# A helical minibinder on the sheet of a polyketide cyclase

The surface in question is a stretch of beta sheet on a bacterial polyketide cyclase, together with the loops that border it. It offers hydrophobic and aromatic side chains, a cluster of charged ones, and a proline-rich loop at one edge. A 65-residue minibinder covers it with two helices.

The target sequence: MKGGCMAHPGSNSFKHLVEKWAEAYNSHNADAIAELYHDDAVNTQIPYPSPVQGREGIRAVYKKTFQAFPDIRLEVEKLLENGDGAAIEWVFKGTMSGDFAGHPPTGRGFNMRGCEVFQFREGKIISQHGYWDKQTMFSQLGI

The starting binder sequence: MEMTIEDIIFAYAVFFTGRNRLEEKLREAIERGGSPEEIAYYADAIRAVRRWMRTLERELAELLR

Modelled complex:
Amino acid sequence: MKGGCMAHPGSNSFKHLVEKWAEAYNSHNADAIAELYHDDAVNTQIPYPSPVQGREGIRAVYKKTFQAFPDIRLEVEKLLENGDGAAIEWVFKGTMSGDFAGHPPTGRGFNMRGCEVFQFREGKIISQHGYWDKQTMFSQLGI
Amino acid sequence: MEMTIEDIIFAYAVFFTGRNRLEEKLREAIERGGSPEEIAYYADAIRAVRRWMRTLERELAELLR
């Protein structure tokens, strides 16, 4: 029975959870990746004006992202853990073949580095912050 | 952790810029009369990135010994 069992210190590796997230991301399955989040999770991409609130809002953003960049790929380059969660350095690349950020597709690609910070609660993402340079991405895309 | 000095410097730089941006978002939210929930959210995000920046500072110090 799973009820009432306390997680052992060190038994809740955040690395595994980040790897599941990256795998789901690269499957381009918005439903699969959304299931990795708490219902009330918040995803804040620092360059954007507003956070995305809730699993359903996050699911919708992923759907739009995969439509805009059907070939988008994430690579986790480095990972740090602490008692609160995980931070990663990533490389993102993709081709803008759909509408994105209020712009029609440009057919141009991006390839850039950034960082993501995750906090987890009971094995699901409760908070996510993306740290990256909007000017770099938009310049590459031609928008 | 198997980070190079270059990896630490990169992560620290993006967190530094991101913290500054979060501070701007917090200030703007206060000026526009944003909800207590929004203001607390940005304050919490700033605290979180500051903790990660301190972690990177410690990692760098260890590598430079």

Each candidate adds a few mutations to the running best, the best design up to that point, and is compared with it. All structures and changes in binding here are computational predictions, and none has been confirmed by measurement.

## Where the helices meet the sheet

The binder bearing Val14Ile, Phe15Ile and Leu56Phe is predicted to underperform the running best, here the starting design. In the first helix, Val14 and Phe15 both rest against the target's Cys115 and Tyr131, and Phe15 also reaches its Val117. Ile14 trades target Cys115 for Trp132, while the smaller Ile15 loses Val117. In the second helix, Phe56 makes fuller contact with target Leu80 than leucine does, but that apparently cannot offset thinner packing on the sheet.

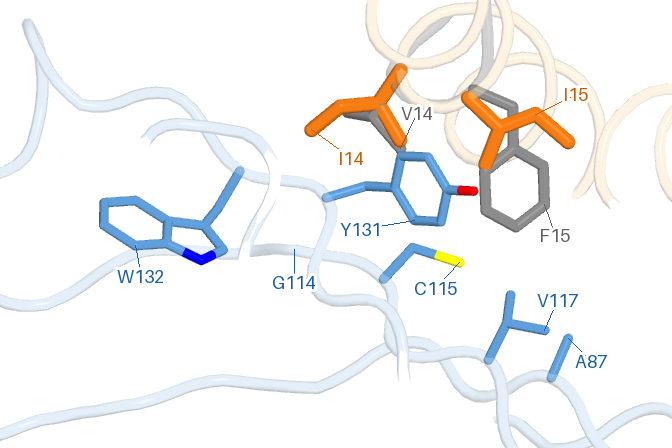
Phe15Ile and Val14Ile beside target Cys115, Val117, Tyr131 and Trp132, with old side chains in gray, new ones in orange and target residues in blue. These views use one predicted model apiece and draw its polar contacts as dashes; the text follows the consensus of the predictions, so the two can differ.

With Arg21Val, Leu22Phe and Ala45Leu, predicted binding falls far below the running best. Binder positions 21 and 22 keep their contact with target Ile46, Phe22 adds target Tyr131, and both Phe22 and Leu45 press against the target's Thr44 and His129. Meanwhile the binder's Tyr41 loses its hydrogen bond to that histidine. The larger side chains may be crowding an occupied site, a reminder that more contact need not mean a better fit.

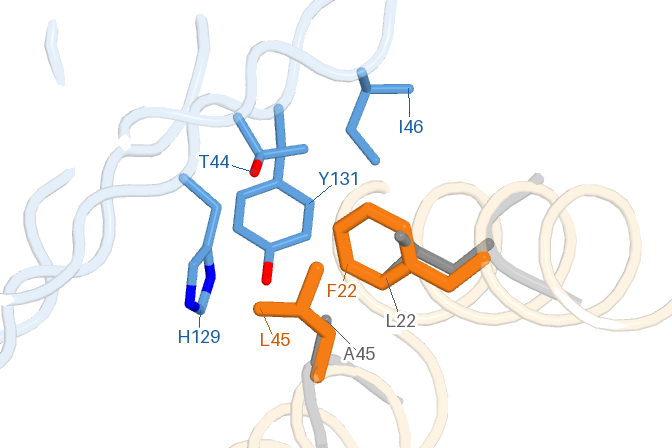
Leu22Phe and Ala45Leu beside target Thr44, Ile46, His129 and Tyr131.

The computed effect of Ala11Ser, Lys25Glu and Trp52Phe on binding is detrimental. Originally, Ala11 sits against target Glu89, Lys25 donates a hydrogen bond to the backbone of target Tyr48, and Trp52 spreads over a patch that includes target Leu80, Gly85, Ala87 and Val117. The candidate docks differently, and none of the new residues holds a lasting contact. Phenylalanine covers less area than tryptophan, and a charged glutamate cannot donate lysine's hydrogen bond, so either could contribute.

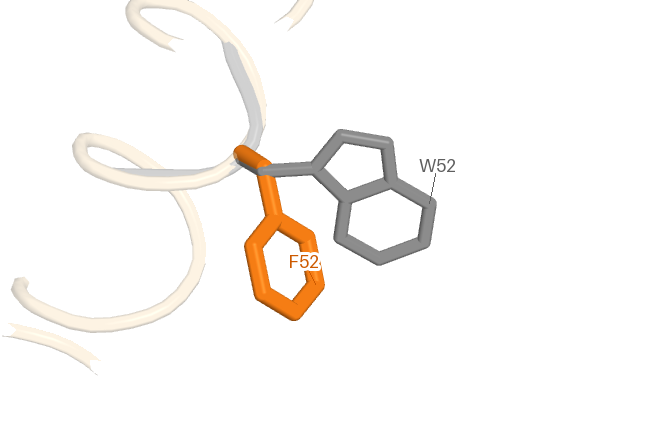
Trp52Phe, with the old binder laid onto the new pose and no target residue near enough to draw.

Phe10Tyr, Gly18His and Leu22Met together bring a probable impairment, and a large one. In the running best, Phe10 lies along target Arg113, Gly114 and Cys115, Gly18 grazes target Ile46 and Tyr131, and Leu22 leans on the same isoleucine. The candidate cannot be placed reliably, so its contacts are unknown. One possibility is that histidine needs room that the glycine site does not offer.

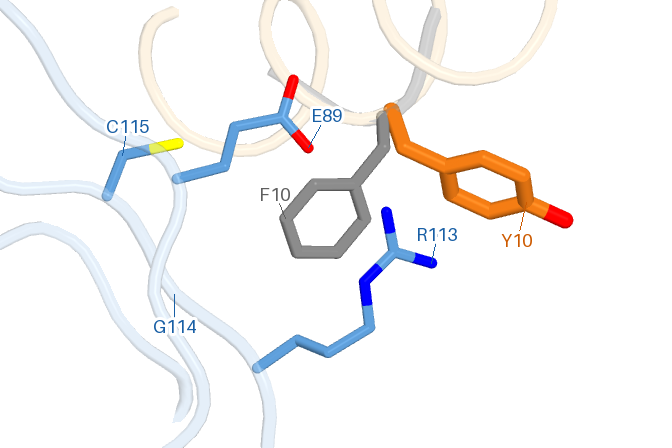
Phe10Tyr laid onto the earlier design's pose, beside target Glu89, Arg113, Gly114 and Cys115.

The binder bearing Ala11Ile and Phe15Tyr is predicted to do far worse than the running best. It has no trustworthy docked structure, leaving only the old contacts as clues. Isoleucine adds branched bulk where Ala11 already meets target Glu89, and tyrosine brings a hydroxyl to the largely nonpolar patch of target Cys115, Val117 and Tyr131. Either might keep the first helix from settling onto the sheet.

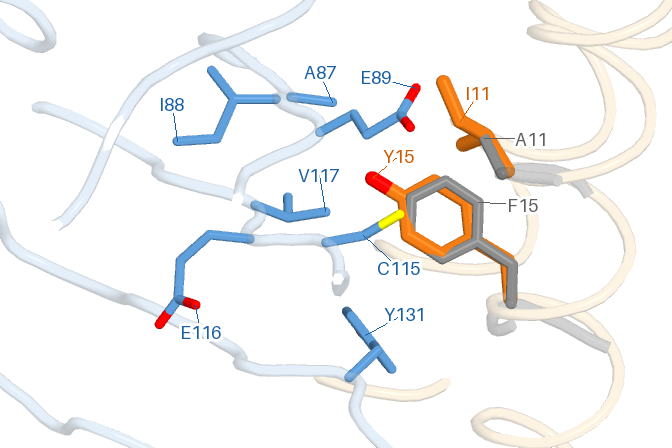
Phe15Tyr and Ala11Ile with target Ala87, Glu89, Cys115, Val117 and Tyr131.

Modelled binding of the Gly18Tyr, Arg21Trp and Val49Tyr variant also falls far short of the running best. The original residues sit around target Ile46 and Tyr131, with Arg21 against the former, Val49 against the latter and Gly18 skimming both. No dependable arrangement emerges for the candidate, perhaps because three large rings overfill this region.

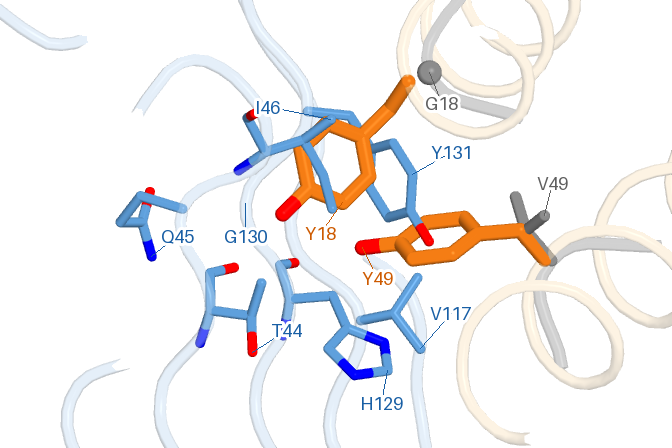
Gly18Tyr and Val49Tyr laid onto the earlier design's pose, near target Thr44, Ile46, His129 and Tyr131.

## The charged cluster and the proline-rich loop

The predicted effect of Met3Lys and Asp7Arg is strongly detrimental. Met3 lies against target Leu80, whereas Lys3 finds no regular partner. Asp7 forms a salt bridge with target Lys78, while Arg7 pairs with target Glu77 instead and comes close to the target's positive Arg113. Although the binder's Glu59 picks up the bridge to Lys78, its Glu2 loses a backbone hydrogen bond to that lysine. The new ion pairs seem a poor exchange for the original grip of the binder's N-terminal end.

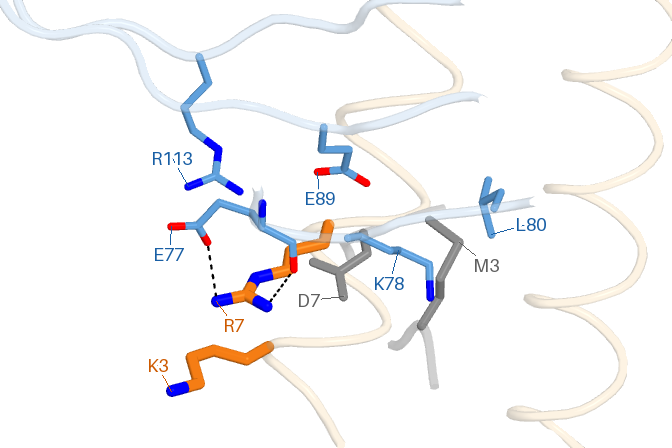
Asp7Arg and Met3Lys among target Glu77, Lys78, Leu80, Glu89 and Arg113.

For Phe10Leu with Leu22Val, the forecast is a large impairment. Both mutations keep a hydrophobic side chain but shrink it, one over the target strand from Arg113 to Cys115 and the other at target Ile46. The candidate's position on the target is uncertain, so it is only an inference that these sites need reach as well as hydrophobicity.

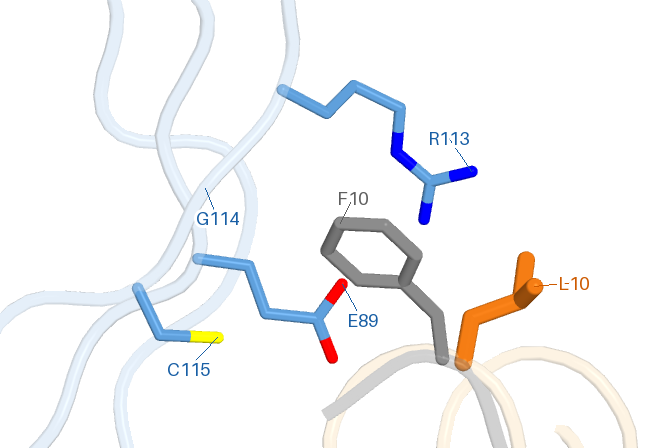
Phe10Leu laid onto the earlier design's pose, beside target Glu89, Arg113, Gly114 and Cys115.

The binder bearing Val14Gln and Lys25Tyr is predicted to outperform the running best. Gln14 keeps valine's contact with target Cys115 but gives up Tyr131. Where Lys25 bonds to the backbone of target Tyr48, Tyr25 hydrogen bonds to the backbone of target Ile46 and Pro47 and rests against Pro49. The binder's Tyr42 also gains a hydrogen bond to the backbone of target Pro49.

Tyrosine plausibly suits this loop because it offers both a hydroxyl for exposed backbone and a flat ring for proline, though the two mutations are not tested separately. Both are carried forward in the new running best.

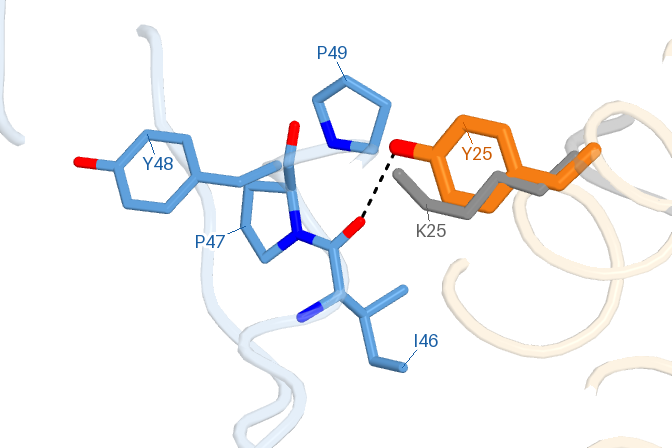
Lys25Tyr beside the target loop of Ile46, Pro47, Tyr48 and Pro49.

## The second helix and its neighbors

Predicted binding of the Val49Pro and Thr55Val variant is weaker than that of the running best. Pro49 retains valine's contact with target Tyr131, and position 55 shifts from target Leu80 to Asn82. These contacts do not explain much. Proline lacks the backbone hydrogen that helps hold a helix together, so strain within the binder is a possible cause.

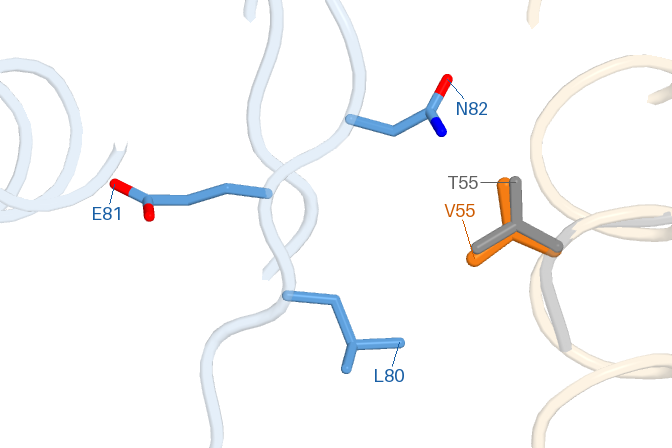
Thr55Val beside target Leu80, Glu81 and Asn82.

The modelled effect of Arg51His with Thr55Val is likewise detrimental. Arg51 lies against target Asp84 and forms a salt bridge with it, while the shorter, mostly neutral histidine hydrogen bonds to target Asn82 instead. Val55 touches target Leu80 and Asn82, and a salt bridge between binder Glu6 and target Arg113 disappears. Lost charge pairing is a reasonable explanation, but Thr55Val is common to this candidate and the previous one and may share the blame.

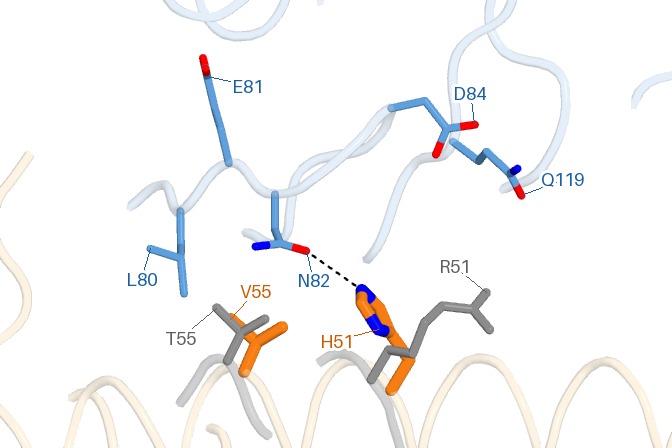
Thr55Val and Arg51His near target Leu80, Asn82 and Asp84.

Gln14Met with Glu59Tyr is a probable wash in predicted binding. Met14 keeps target Cys115 and adds Tyr131 and Trp132. Tyr59 meets target Leu80 as glutamate does, while the binder's Thr55 loses that contact and its Met3 regains it. The extra hydrophobic contact brings no evident net benefit, and neither mutation is kept.

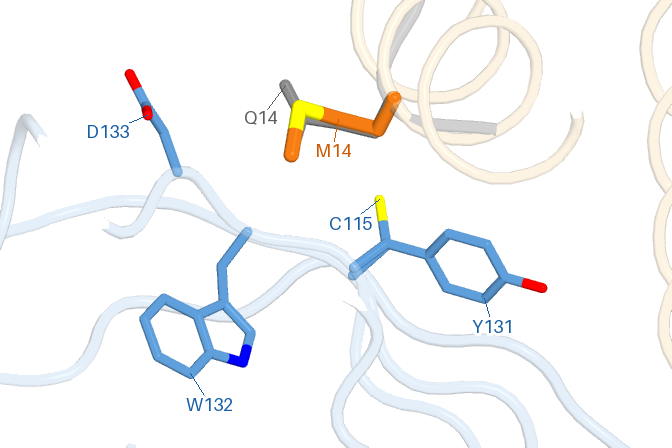
Gln14Met beside target Cys115, Tyr131, Trp132 and Asp133.

The binder bearing Tyr25Lys and Trp52Tyr is expected to underperform the running best by a wide margin. It removes the tyrosine that holds the target's proline-rich loop and shrinks the ring covering the patch around target Gly85 and Ala87, and no reliable complex results. Since the starting design docks with Lys25, suspicion falls on position 52, where the earlier phenylalanine also accompanies a setback.

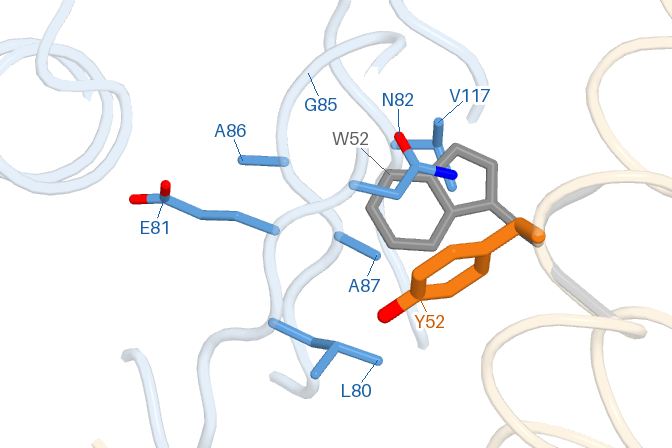
Trp52Tyr laid onto the earlier design's pose, near target Leu80, Asn82, Gly85, Ala87 and Val117.

With Ile9Phe, Arg21Gln and Tyr41Phe, computed binding surpasses the running best. Position 9 has no persistent target contact before or after, and Gln21 leans on target Ile46 as arginine does. Phe41 keeps target Val42 and Pro51 and replaces tyrosine's hydrogen bond to target Thr44 with a packing contact. This suggests that the ring matters more than the hydroxyl here, although the gain cannot be assigned to any one mutation. All three join the running best.

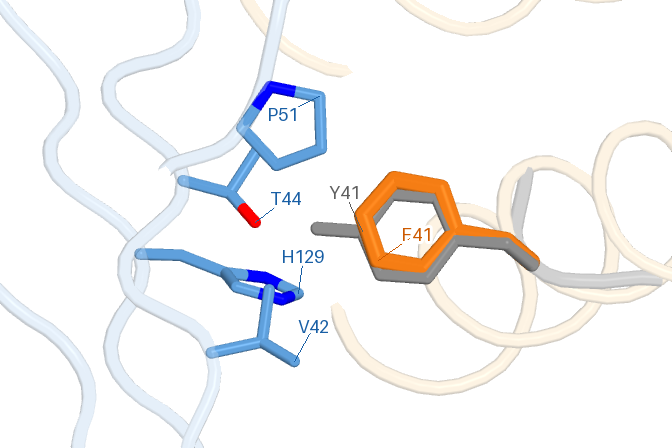
Tyr41Phe among target Val42, Thr44, Pro51 and His129.

## The middle of the second helix and the N-terminus

The predicted effect of Ala48Val with Val49Pro is severely detrimental. In the running best, Ala48 just brushes target Asp84 and Val49 sits against target Tyr131. The candidate adopts another placement, in which neither position stays in touch with the target. Both candidates containing Pro49 lose ground, consistent with proline disturbing the helix.

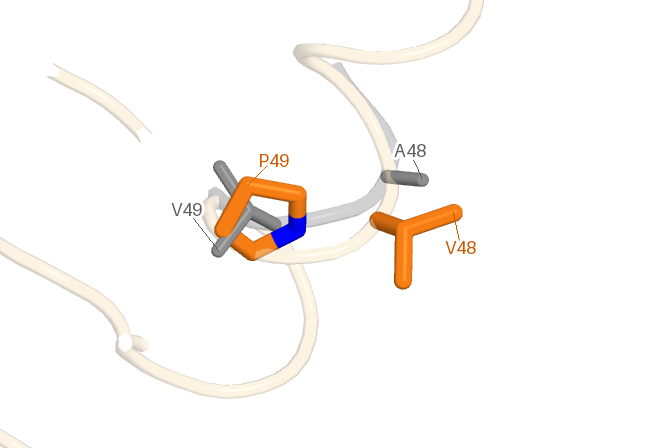
Val49Pro and Ala48Val, with the old binder laid onto the new pose and no target residue close enough to show.

Met1Gln with Arg51His points to a large impairment in modelled binding. Met1 rests on target Lys78 and Leu79, and Arg51 pairs with target Asp84. After mutation the binder sits differently, and neither replacement has a stable partner. This second setback involving His51 adds weight to the idea that the arginine's salt bridge matters.

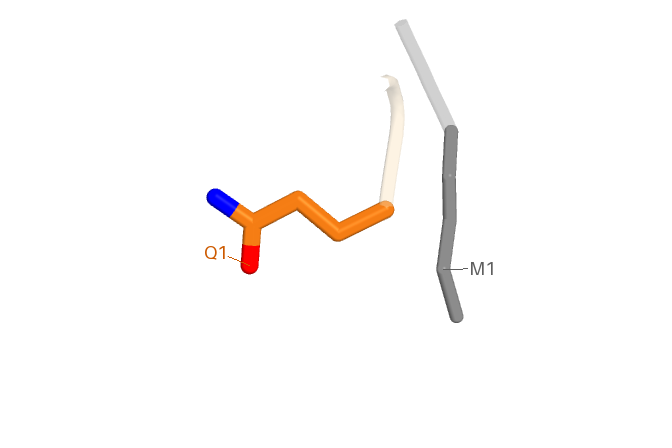
Met1Gln, with the old binder laid onto the new pose and no target residue within drawing distance.

The binder bearing Met1Gln and Ala48Val is predicted to perform like the running best, which stays in place. Gln1 gives up target Lys78 and Leu79, Val48 reaches target His129, and binder Asp7 gains a salt bridge to target Arg113. Because this pair is tolerated, Val49Pro and Arg51His become the likelier culprits in the two preceding candidates, though mutations need not act independently.

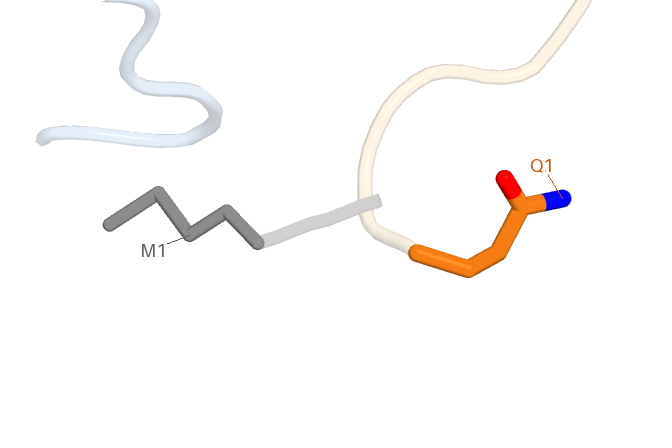
Met1Gln in the candidate that also carries Ala48Val, with the old binder laid onto the new pose and no target residue near enough to draw.

## The whole interface

The best design overall carries Ile9Phe, Val14Gln, Arg21Gln, Lys25Tyr and Tyr41Phe. It is predicted to bind far better than the starting design, and its interface is modelled with confidence.

Its sequence: MEMTIEDIFFAYAQFFTGRNQLEEYLREAIERGGSPEEIAFYADAIRAVRRWMRTLERELAELLR

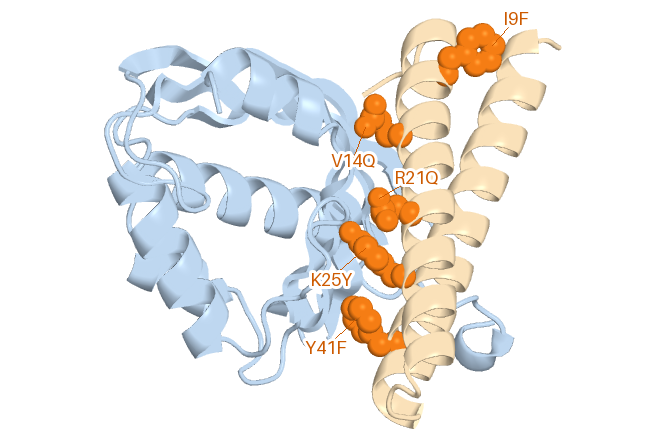
The final complex, with the target in pale blue, the binder in pale orange and side chains that differ from the start as orange spheres.

On the sheet, the predictions favor keeping the binder's aromatic core: Phe10 along target Arg113 to Cys115, Phe15 against target Cys115, Val117 and Tyr131, and the broad ring of Trp52 around target Gly85 and Ala87. They also favor keeping binder positions 11, 18 and 45 small, with leucine at 22 and valine at 49. Position 14 appears more forgiving, accepting glutamine or methionine.

At the edges, the favored design places Tyr25 against the backbone of the target's proline-rich loop and Phe41 against target Val42, Thr44 and Pro51. It also matches charges, pairing binder Asp7 with target Lys78 and binder Arg51 with target Asp84.

Since the mutations come in groups, each preference is an inference. Taken together, the predictions argue against shrinking the aromatic core, adding bulk at the small positions, putting proline in the second helix, or removing the charges that pair with the target's Lys78 and Asp84.